Side-chain swaps in a nanobody designed against a cold shock domain protein

The target was a cold shock domain-containing protein from a Microbacteriaceae bacterium: MPTGHVKFFDNVKGFGFVQSDEGTEAFLHVSNLPDGTTDIKPGTRIEYSIVDSKRGAQVMTMRIIEVPESLEKKQRANARMKNEDLVILVEGLISALDKIRPGIEHGRLPEGASAEKLARLLRTLADQLHS

The starting binder was a nanobody (VHH): DVQLVESGGGLVNPGGSLRLSCAASGRTISDSLIGWFRQAPGKEREFVVAIYEGYTIKDAVSLEGRFTISRDNAKNTVYLQINSLRPEDTAVYYCASEGGYVRGYVGTDEAYAYWGQGTLVTVSS

In silico complex, binder last:
């Protein structure tokens, strides 16, 4: 099956265009997007099949291979915490993890606001390490 | 009130060229899917080419690259350049514009809500 990317998609008008890695363009209708999907971002890499006819080339089936990195995600990746703030985060996490350890031995995890706060701190640290 | 008016048709010799125009009013063509269709005598209307922004889709099998679509946003007009004209190109040529939501594939009548009256191209045999 050809591979390529979404050049354009208008979710109000219900159509867009895709381009193969070789440069061939095809029409993409919203009805041929993956299950439950009504929009797709420009730059999304896809594997797809086409029907090429007197009515033009059009996407028959498709699957998403890779979505483009968002500008928001790129901006967050560049937002490195200062070392002093990162140390504070790490120290807080060590303390919080140490406090939950006895409960885990008895099959208990934090719940409610405590669980939410801990999860948020863990995600924040992960974002700093992964970027 | 959307209106599309085709012009530029006429009688030409085989091998000649024509440029058809589709002037739009009541709608900005830079935001619209615009298609060209043609209907030869006694035949069904068939798709030629469409343009949206800088993207085109065309019937590459039957037309052998002889048809080129372009537009002039300042004049709110779409053009169809037809080269190397042949007797089988004799037809009434129509331009069409979508009505917002595109109900079908680009090469079908269902994709378009507004149609011009057509312009006749006759290629002598």
């Amino acid at each position: 099956m050809p591979t390529g990317h979404v050049k354009f998609f208008d979710n109000v008008k219900g159509f867009g265009f895709v381009q193969s890695d070789e440069g061939t363009e095809a029409f993409l209708h919203v009805s041929n997007l993956p299950d439950g999907t009504t929009d797709i971002k420009p730059g999304t890499r896809i594997e797809y099949s086409i029907v090429d006819s007197k009515r033009g080339a059009q996407v028959m089936t498709m699957r998403i291979i890779e979505v483009p990195e968002s500008l928001e995600k790129k901006q967050r990746a560049n937002a490195r915490m200062k070392n002093e703030d990162l140390v504070i985060l790490v120290e807080g996490l060590i303390s919080a993890l140490d406090k939950i350890r006895p409960g885990i031995e008895h099959g208990r995890l934090p719940e409610g606001a405590s669980a939410e706060k801990l999860a948020r701190l863990l995600r924040t640290l992960a974002d700093q390490l992964h970027s | 009130d959307v209106q599309l008016v085709e012009s530029g048709g006429g009688l030409v010799n085989p091998g000649g060229s024509l440029r058809l125009s589709c002037a739009a009013s009541g709608r900005t063509i830079s935001d619209s899917l615009i298609g060209w269709f043609r209907q030869a005598p006694g035949k069904e209307r068939e798709f030629v080419v469409a343009i949206y922004e800088g993207y085109t889709i065309k019937d590459a099998v039957s037309l052998e690259g002889r048809f080129t679509i372009s537009r002039d946003n300042a004049k709110n007009t779409v053009y169809l350049q037809i080269n190397s004209l042949r007797p089988e190109d004799t037809a009434v040529y129509y331009c069409a514009s979508e009505g917002g939501y595109v109900r079908g594939y680009v090469g079908t009548d269902e994709a378009y809500a507004y149609w011009g009256q057509g312009t006749l191209v006759t290629v002598s045999s």

Residues are numbered sequentially along each chain, not by an antibody scheme. All structures and outcomes below are predictions from a structural model, plausible but never measured.

The site centred on the target's strand residues Phe8, Phe15, Phe17, Phe27 and His29, an aromatic surface flanked by loops bearing Lys13 and Arg55. The binder covered it mainly with CDR2 and CDR3. Each mutant was made from, and compared with, the best design so far, called the template.

1. The first mutant had alanine in place of Ser32, which grazed target Lys13 from CDR1, and tyrosine in place of Val106, which rested on target Phe27 from CDR3. It ranked worse. No reliable pose emerged, so crowding by the larger tyrosine remained a conjecture.

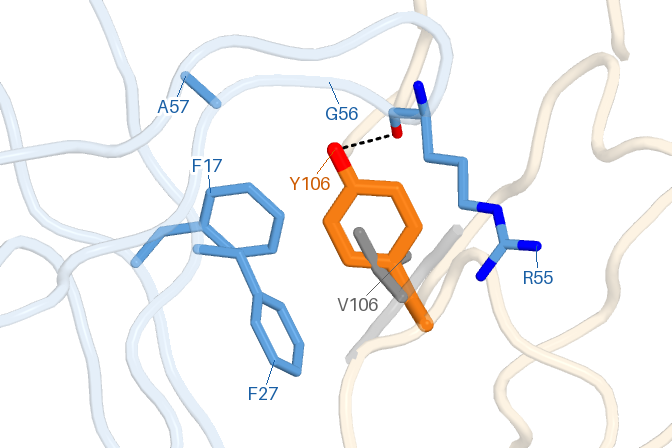
Tyrosine (orange) in place of Val106 (gray), with target residues including Phe17, Phe27 and Arg55 in blue. These views use one predicted model apiece and draw its polar contacts as dashes; the text counts only contacts that most of the models share.

2. Isoleucine was put in place of Leu33, a CDR1 contact of target Phe15, and arginine in place of Tyr101, a CDR3 contact of target Lys13, Gly14 and Val30. Predicted binding was weaker. The binder could not be placed with confidence; a positive charge near Lys13 or altered branching against Phe15 may have been responsible.

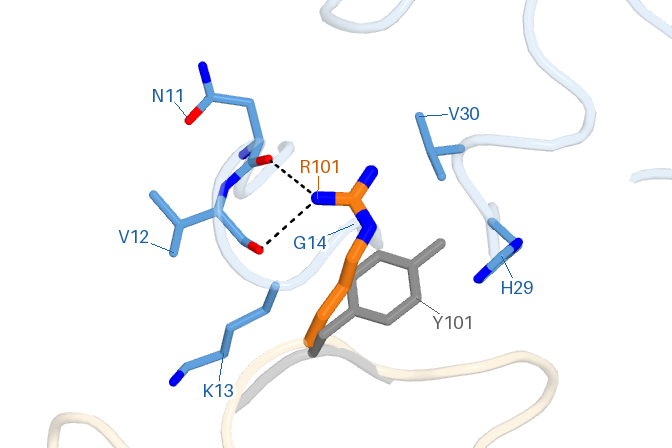
Arginine in place of Tyr101, near target Lys13, Gly14 and Val30.

3. Valine in place of Tyr101 was paired with phenylalanine in place of Tyr52, whose CDR2 ring met target Phe8, Phe15 and Phe17. The ranking hardly moved, and the template was retained. Phe52 kept all these aromatic partners, while Val101 only brushed target Val12 and Lys13. The swaps were either both neutral or offset each other.

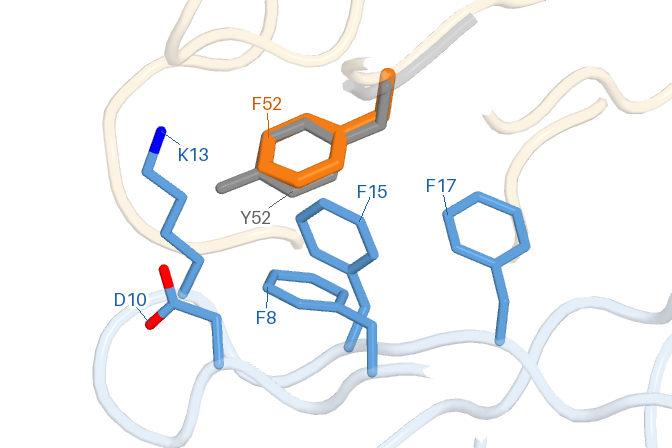
Phenylalanine in place of Tyr52, among target Phe8, Phe15 and Phe17.

4. Histidine in place of Tyr52, on the same aromatic patch, came with glutamine in place of Gly104, which skirted target Phe27 and His29 from CDR3. The modelled interaction got weaker. In a shifted pose, His52 hydrogen-bonded to target Asp10 but left Phe17, and binder Glu53 approached the like-charged Asp10. Gln104 barely reached Phe27. Lost packing may have outweighed the new bonds.

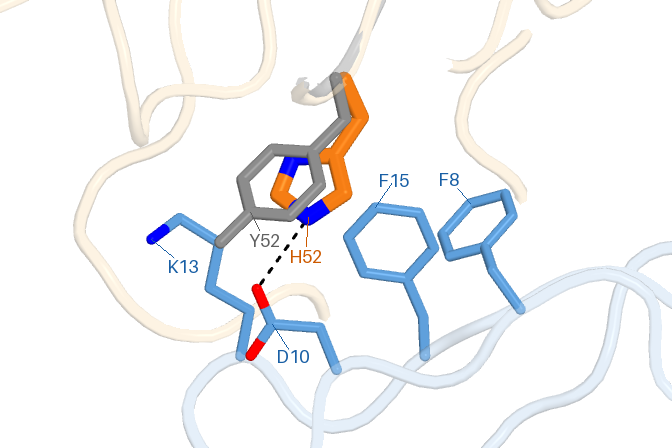
Histidine in place of Tyr52, near target Phe8, Asp10 and Phe15, with the old binder laid onto the new pose.

5. Aspartate in place of Ser32, at the edge of target Lys13, was tried alone. Predicted binding was essentially unchanged, and the swap was not kept. Asp32 remained marginal and formed no salt bridge, which probably explained why its charge added little.

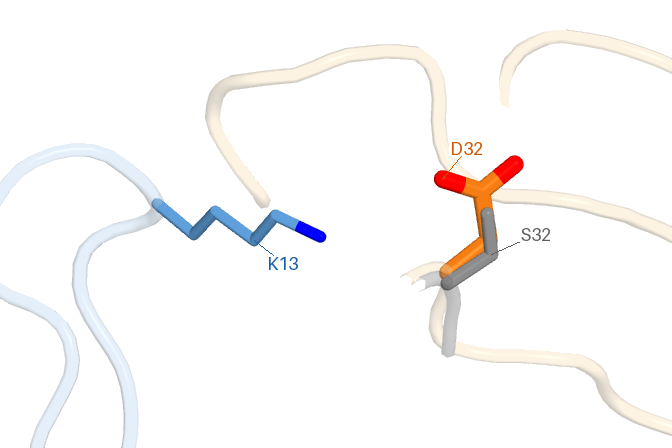
Aspartate in place of Ser32, beside target Lys13.

6. CDR1 received tryptophan in place of Asp31, whose backbone hydrogen-bonded to target Lys13, and isoleucine in place of Leu33, against target Phe15. This mutant ranked far worse and gave no dependable pose. Both mutants containing Ile33 had now fared poorly, casting suspicion on it, although exchanging an acid for a bulky ring near Lys13 could also have been costly.

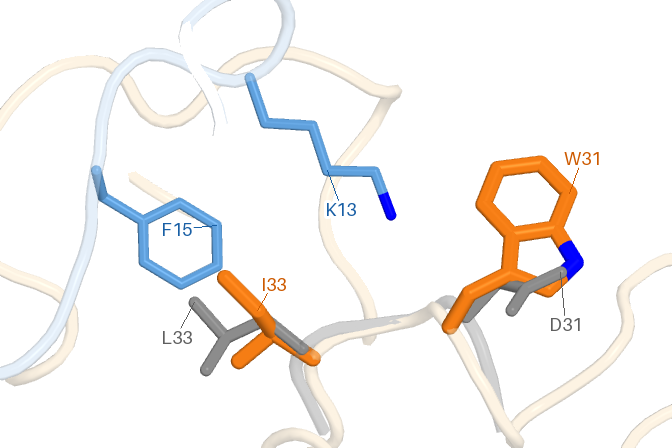
Tryptophan in place of Asp31 and isoleucine in place of Leu33, laid onto the earlier pose beside target Lys13 and Phe15.

7. CDR2 received histidine in place of Tyr55, which lay against target Lys7, Phe8 and Phe17, and valine in place of Thr56, which scarcely met target Glu25. The modelled interaction got stronger, and this mutant became the template. His55 retained Lys7 and Phe17 and added a hydrogen bond to Glu25, although binder Ile57 lost target Phe27. Val56 stayed peripheral. The new bond was a plausible cause, but the swaps were not separated.

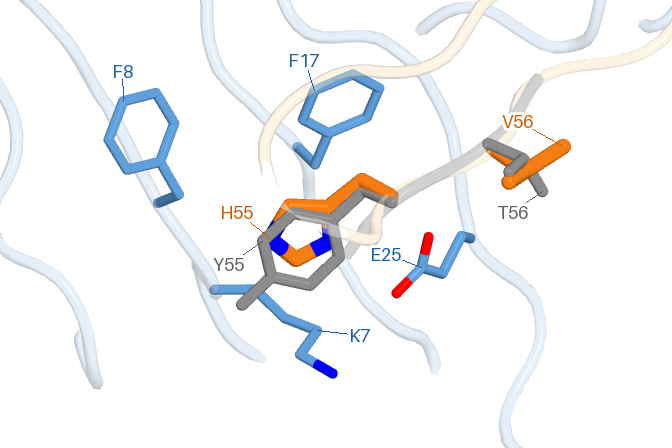
Histidine in place of Tyr55 and valine in place of Thr56, near target Lys7, Phe17 and Glu25, with the old binder laid onto the new pose.

8. Phenylalanine in place of Tyr52, facing target Phe8, Phe15 and Phe17, was next tested by itself. The mutant ranked better and was carried forward. Its contacts were unchanged and offered no explanation, though a ring without a hydroxyl may be cheaper to bury among phenylalanines. In hindsight, Val101 might have masked a gain in the third mutant, albeit on a different template.

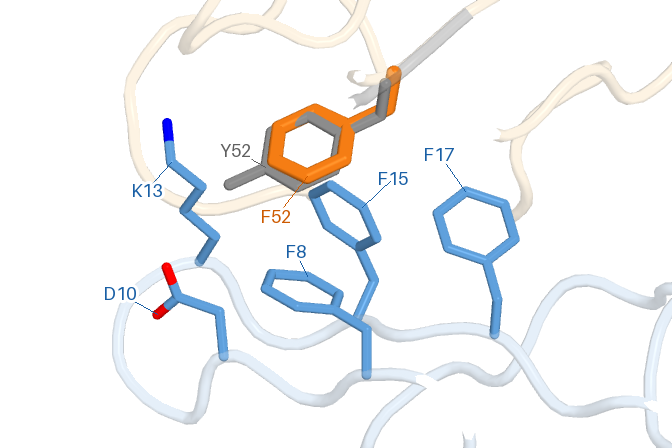
Phenylalanine in place of Tyr52, with target Phe8, Asp10, Lys13, Phe15 and Phe17.

9. CDR3 took aspartate in place of Tyr105 and arginine in place of Gly107. The tyrosine had contacted target Phe27, His29 and Gln58 and hydrogen-bonded to Asn32; the glycine had shared a backbone hydrogen bond with target Arg55. Predicted binding was stronger, and both swaps entered the template. Asp105 kept Phe27 and hydrogen-bonded to Gln58. Arg107 lay along target Phe17, Arg55 and Gly56, bonding to the backbone of Arg55 and Ala57. The pose shifted, drawing binder Phe52 and His55 off Phe17 and breaking the bond to target Glu25. The new CDR3 contacts apparently more than repaid these losses.

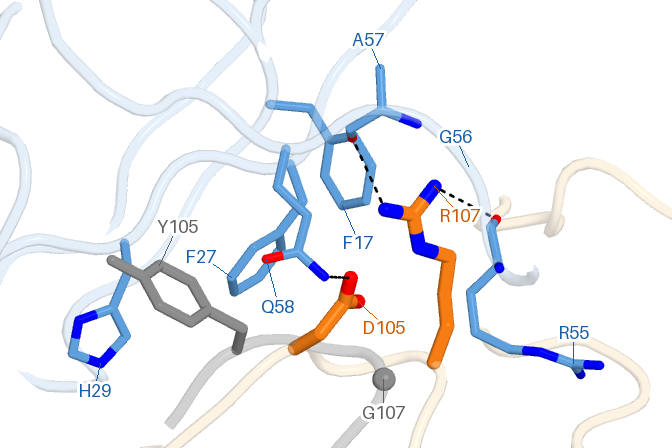
Aspartate in place of Tyr105 and arginine in place of Gly107, near target Phe17, Phe27, Arg55, Ala57 and Gln58.

10. Lysine was introduced in place of Asp59, the CDR2 salt-bridge partner of target Arg55, with proline in place of Tyr101, then against target Gly14 and Val30. The mutant ranked about level with the template, which stood. Both new residues made only glancing contact, while binder Thr108 gained packing against Arg55. That gain may have compensated, or the lost contacts may have mattered little.

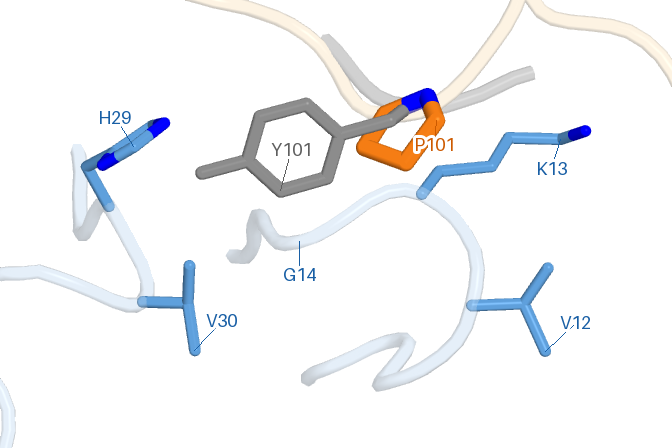
Proline in place of Tyr101, near target Val12, Lys13, Gly14 and Val30.

11. Tyrosine returned in place of His55, which now touched target Phe8, alongside threonine in place of Gly100, a CDR3 residue bordering target Lys13. Predicted binding was far weaker. Tyr55 still met Phe8 and Thr100 barely reached the target, but binder Asp31 lost its backbone bond to Lys13. A side chain at position 100 may have disturbed the fit there, although the reversion could not be cleared of blame.

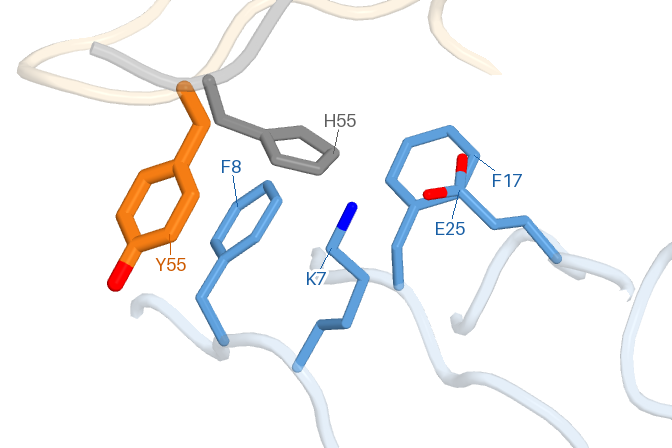
Tyrosine in place of His55, near target Lys7, Phe8, Phe17 and Glu25.

12. This mutant combined leucine in place of Gly104, close to target Phe27 and His29, with lysine in place of Arg107, which bonded to the target backbone at Arg55 and Ala57. It ranked far worse. No trustworthy pose was found. Lysine preserves the charge but lacks arginine's flat array of hydrogen-bond donors; alternatively, leucine may have strained a loop that needed glycine.

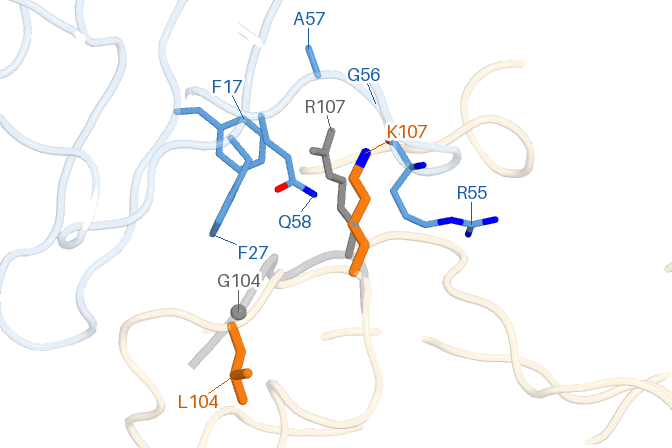
Lysine in place of Arg107 and leucine in place of Gly104, laid onto the earlier pose near target Phe17, Phe27 and Arg55.

13. The sole swap was aspartate in place of Val102, a CDR3 residue that sat on target Phe15 and bonded through its backbone to target Lys13 and His29. The modelled interaction got much weaker, leaving no reliable pose. Burying a carboxylate against an aromatic ring was probably costly and may have unseated those backbone bonds.

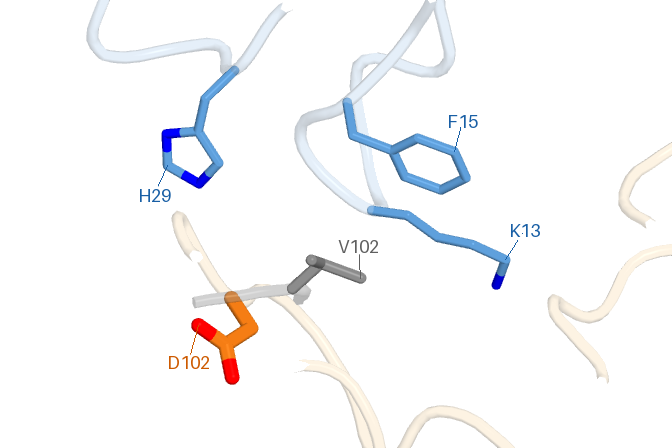
Aspartate in place of Val102, laid onto the earlier pose beside target Lys13, Phe15 and His29.

14. Serine in place of Gly100, beside target Lys13, accompanied phenylalanine in place of Arg107, which spanned target Phe17 and the Arg55 loop. The result ranked far worse. Phe107 still touched Phe17 and Arg55 but lacked arginine's hydrogen bonds, and Ser100 made little contact. Binder Asp31 again lost its bond and Tyr101 its packing, and new framework bonds to Arg55 evidently did not compensate. Either swap could have been responsible.

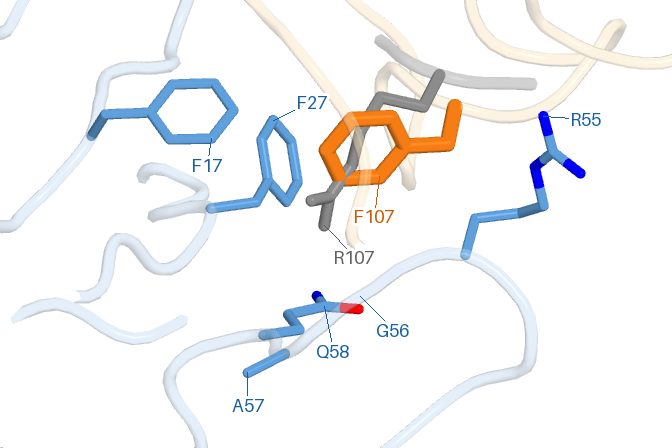
Phenylalanine in place of Arg107, near target Phe17, Arg55 and Ala57.

15. Valine was set in place of Ile57, a CDR2 contact of target Phe17, and serine in place of Asp105, which touched target Phe27 and bonded to Gln58. Predicted binding was much weaker. Both smaller residues kept their aromatic partners, but the Gln58 bond vanished. Binder Asp59 also lost its salt bridge, and Arg107 its hold on target Phe17 and Ala57, suggesting that these contacts depended on one another.

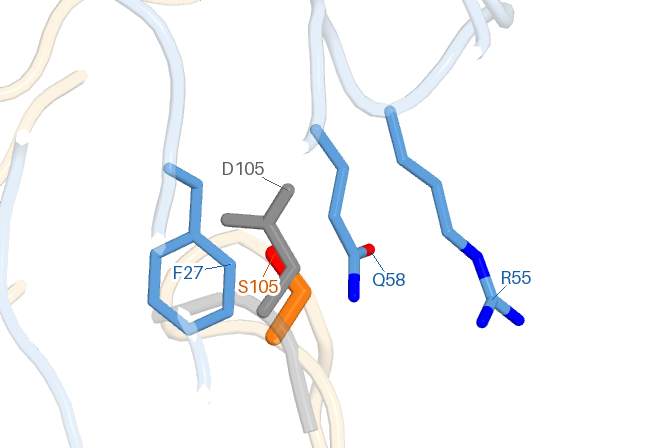
Serine in place of Asp105, near target Phe27, Arg55 and Gln58.

16. CDR3 was given tryptophan in place of Glu98, which packed against target Lys13 and formed a salt bridge with it. The mutant ranked far worse and could not be confidently positioned. Loss of the charge pair, the bulk of the indole, or both were the likely causes.

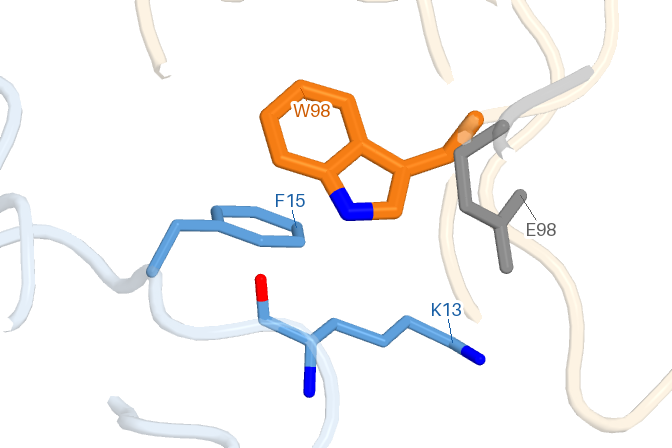
Tryptophan in place of Glu98, laid onto the earlier pose beside target Lys13 and Phe15.

The best design was the ninth mutant, which carried Phe52, His55, Val56, Asp105 and Arg107, had a confidently predicted interface and ranked far better than the start: DVQLVESGGGLVNPGGSLRLSCAASGRTISDSLIGWFRQAPGKEREFVVAIFEGHVIKDAVSLEGRFTISRDNAKNTVYLQINSLRPEDTAVYYCASEGGYVRGDVRTDEAYAYWGQGTLVTVSS

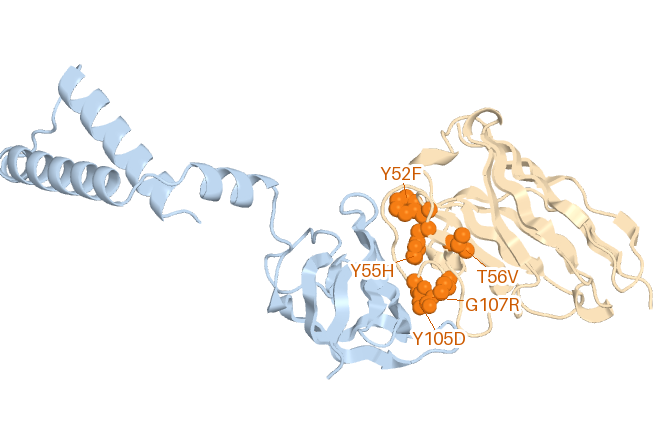
The final complex, with the target pale blue, the binder pale orange and side chains that differ from the start as orange spheres.

Overall, the predictions favored a binder that covered the target's phenylalanines with nonpolar side chains (Leu33, Phe52, Ile57, Val102 and Val106) and met the flanking residues with polar ones. Binder Glu98 and the backbones of Asp31 and Val102 held target Lys13, while Asp105 and Arg107, gained as a pair, bonded to target Gln58 and the backbone preceding it. Binder positions 32, 59 and 101 appeared more tolerant. The clearest things to avoid were an acid at 102 and a bulky neutral ring at 98. Paired swaps argued, less directly, against replacing Gly100, Gly104 or Arg107, putting isoleucine at 33, enlarging Val106, or shortening Ile57 and Asp105 together.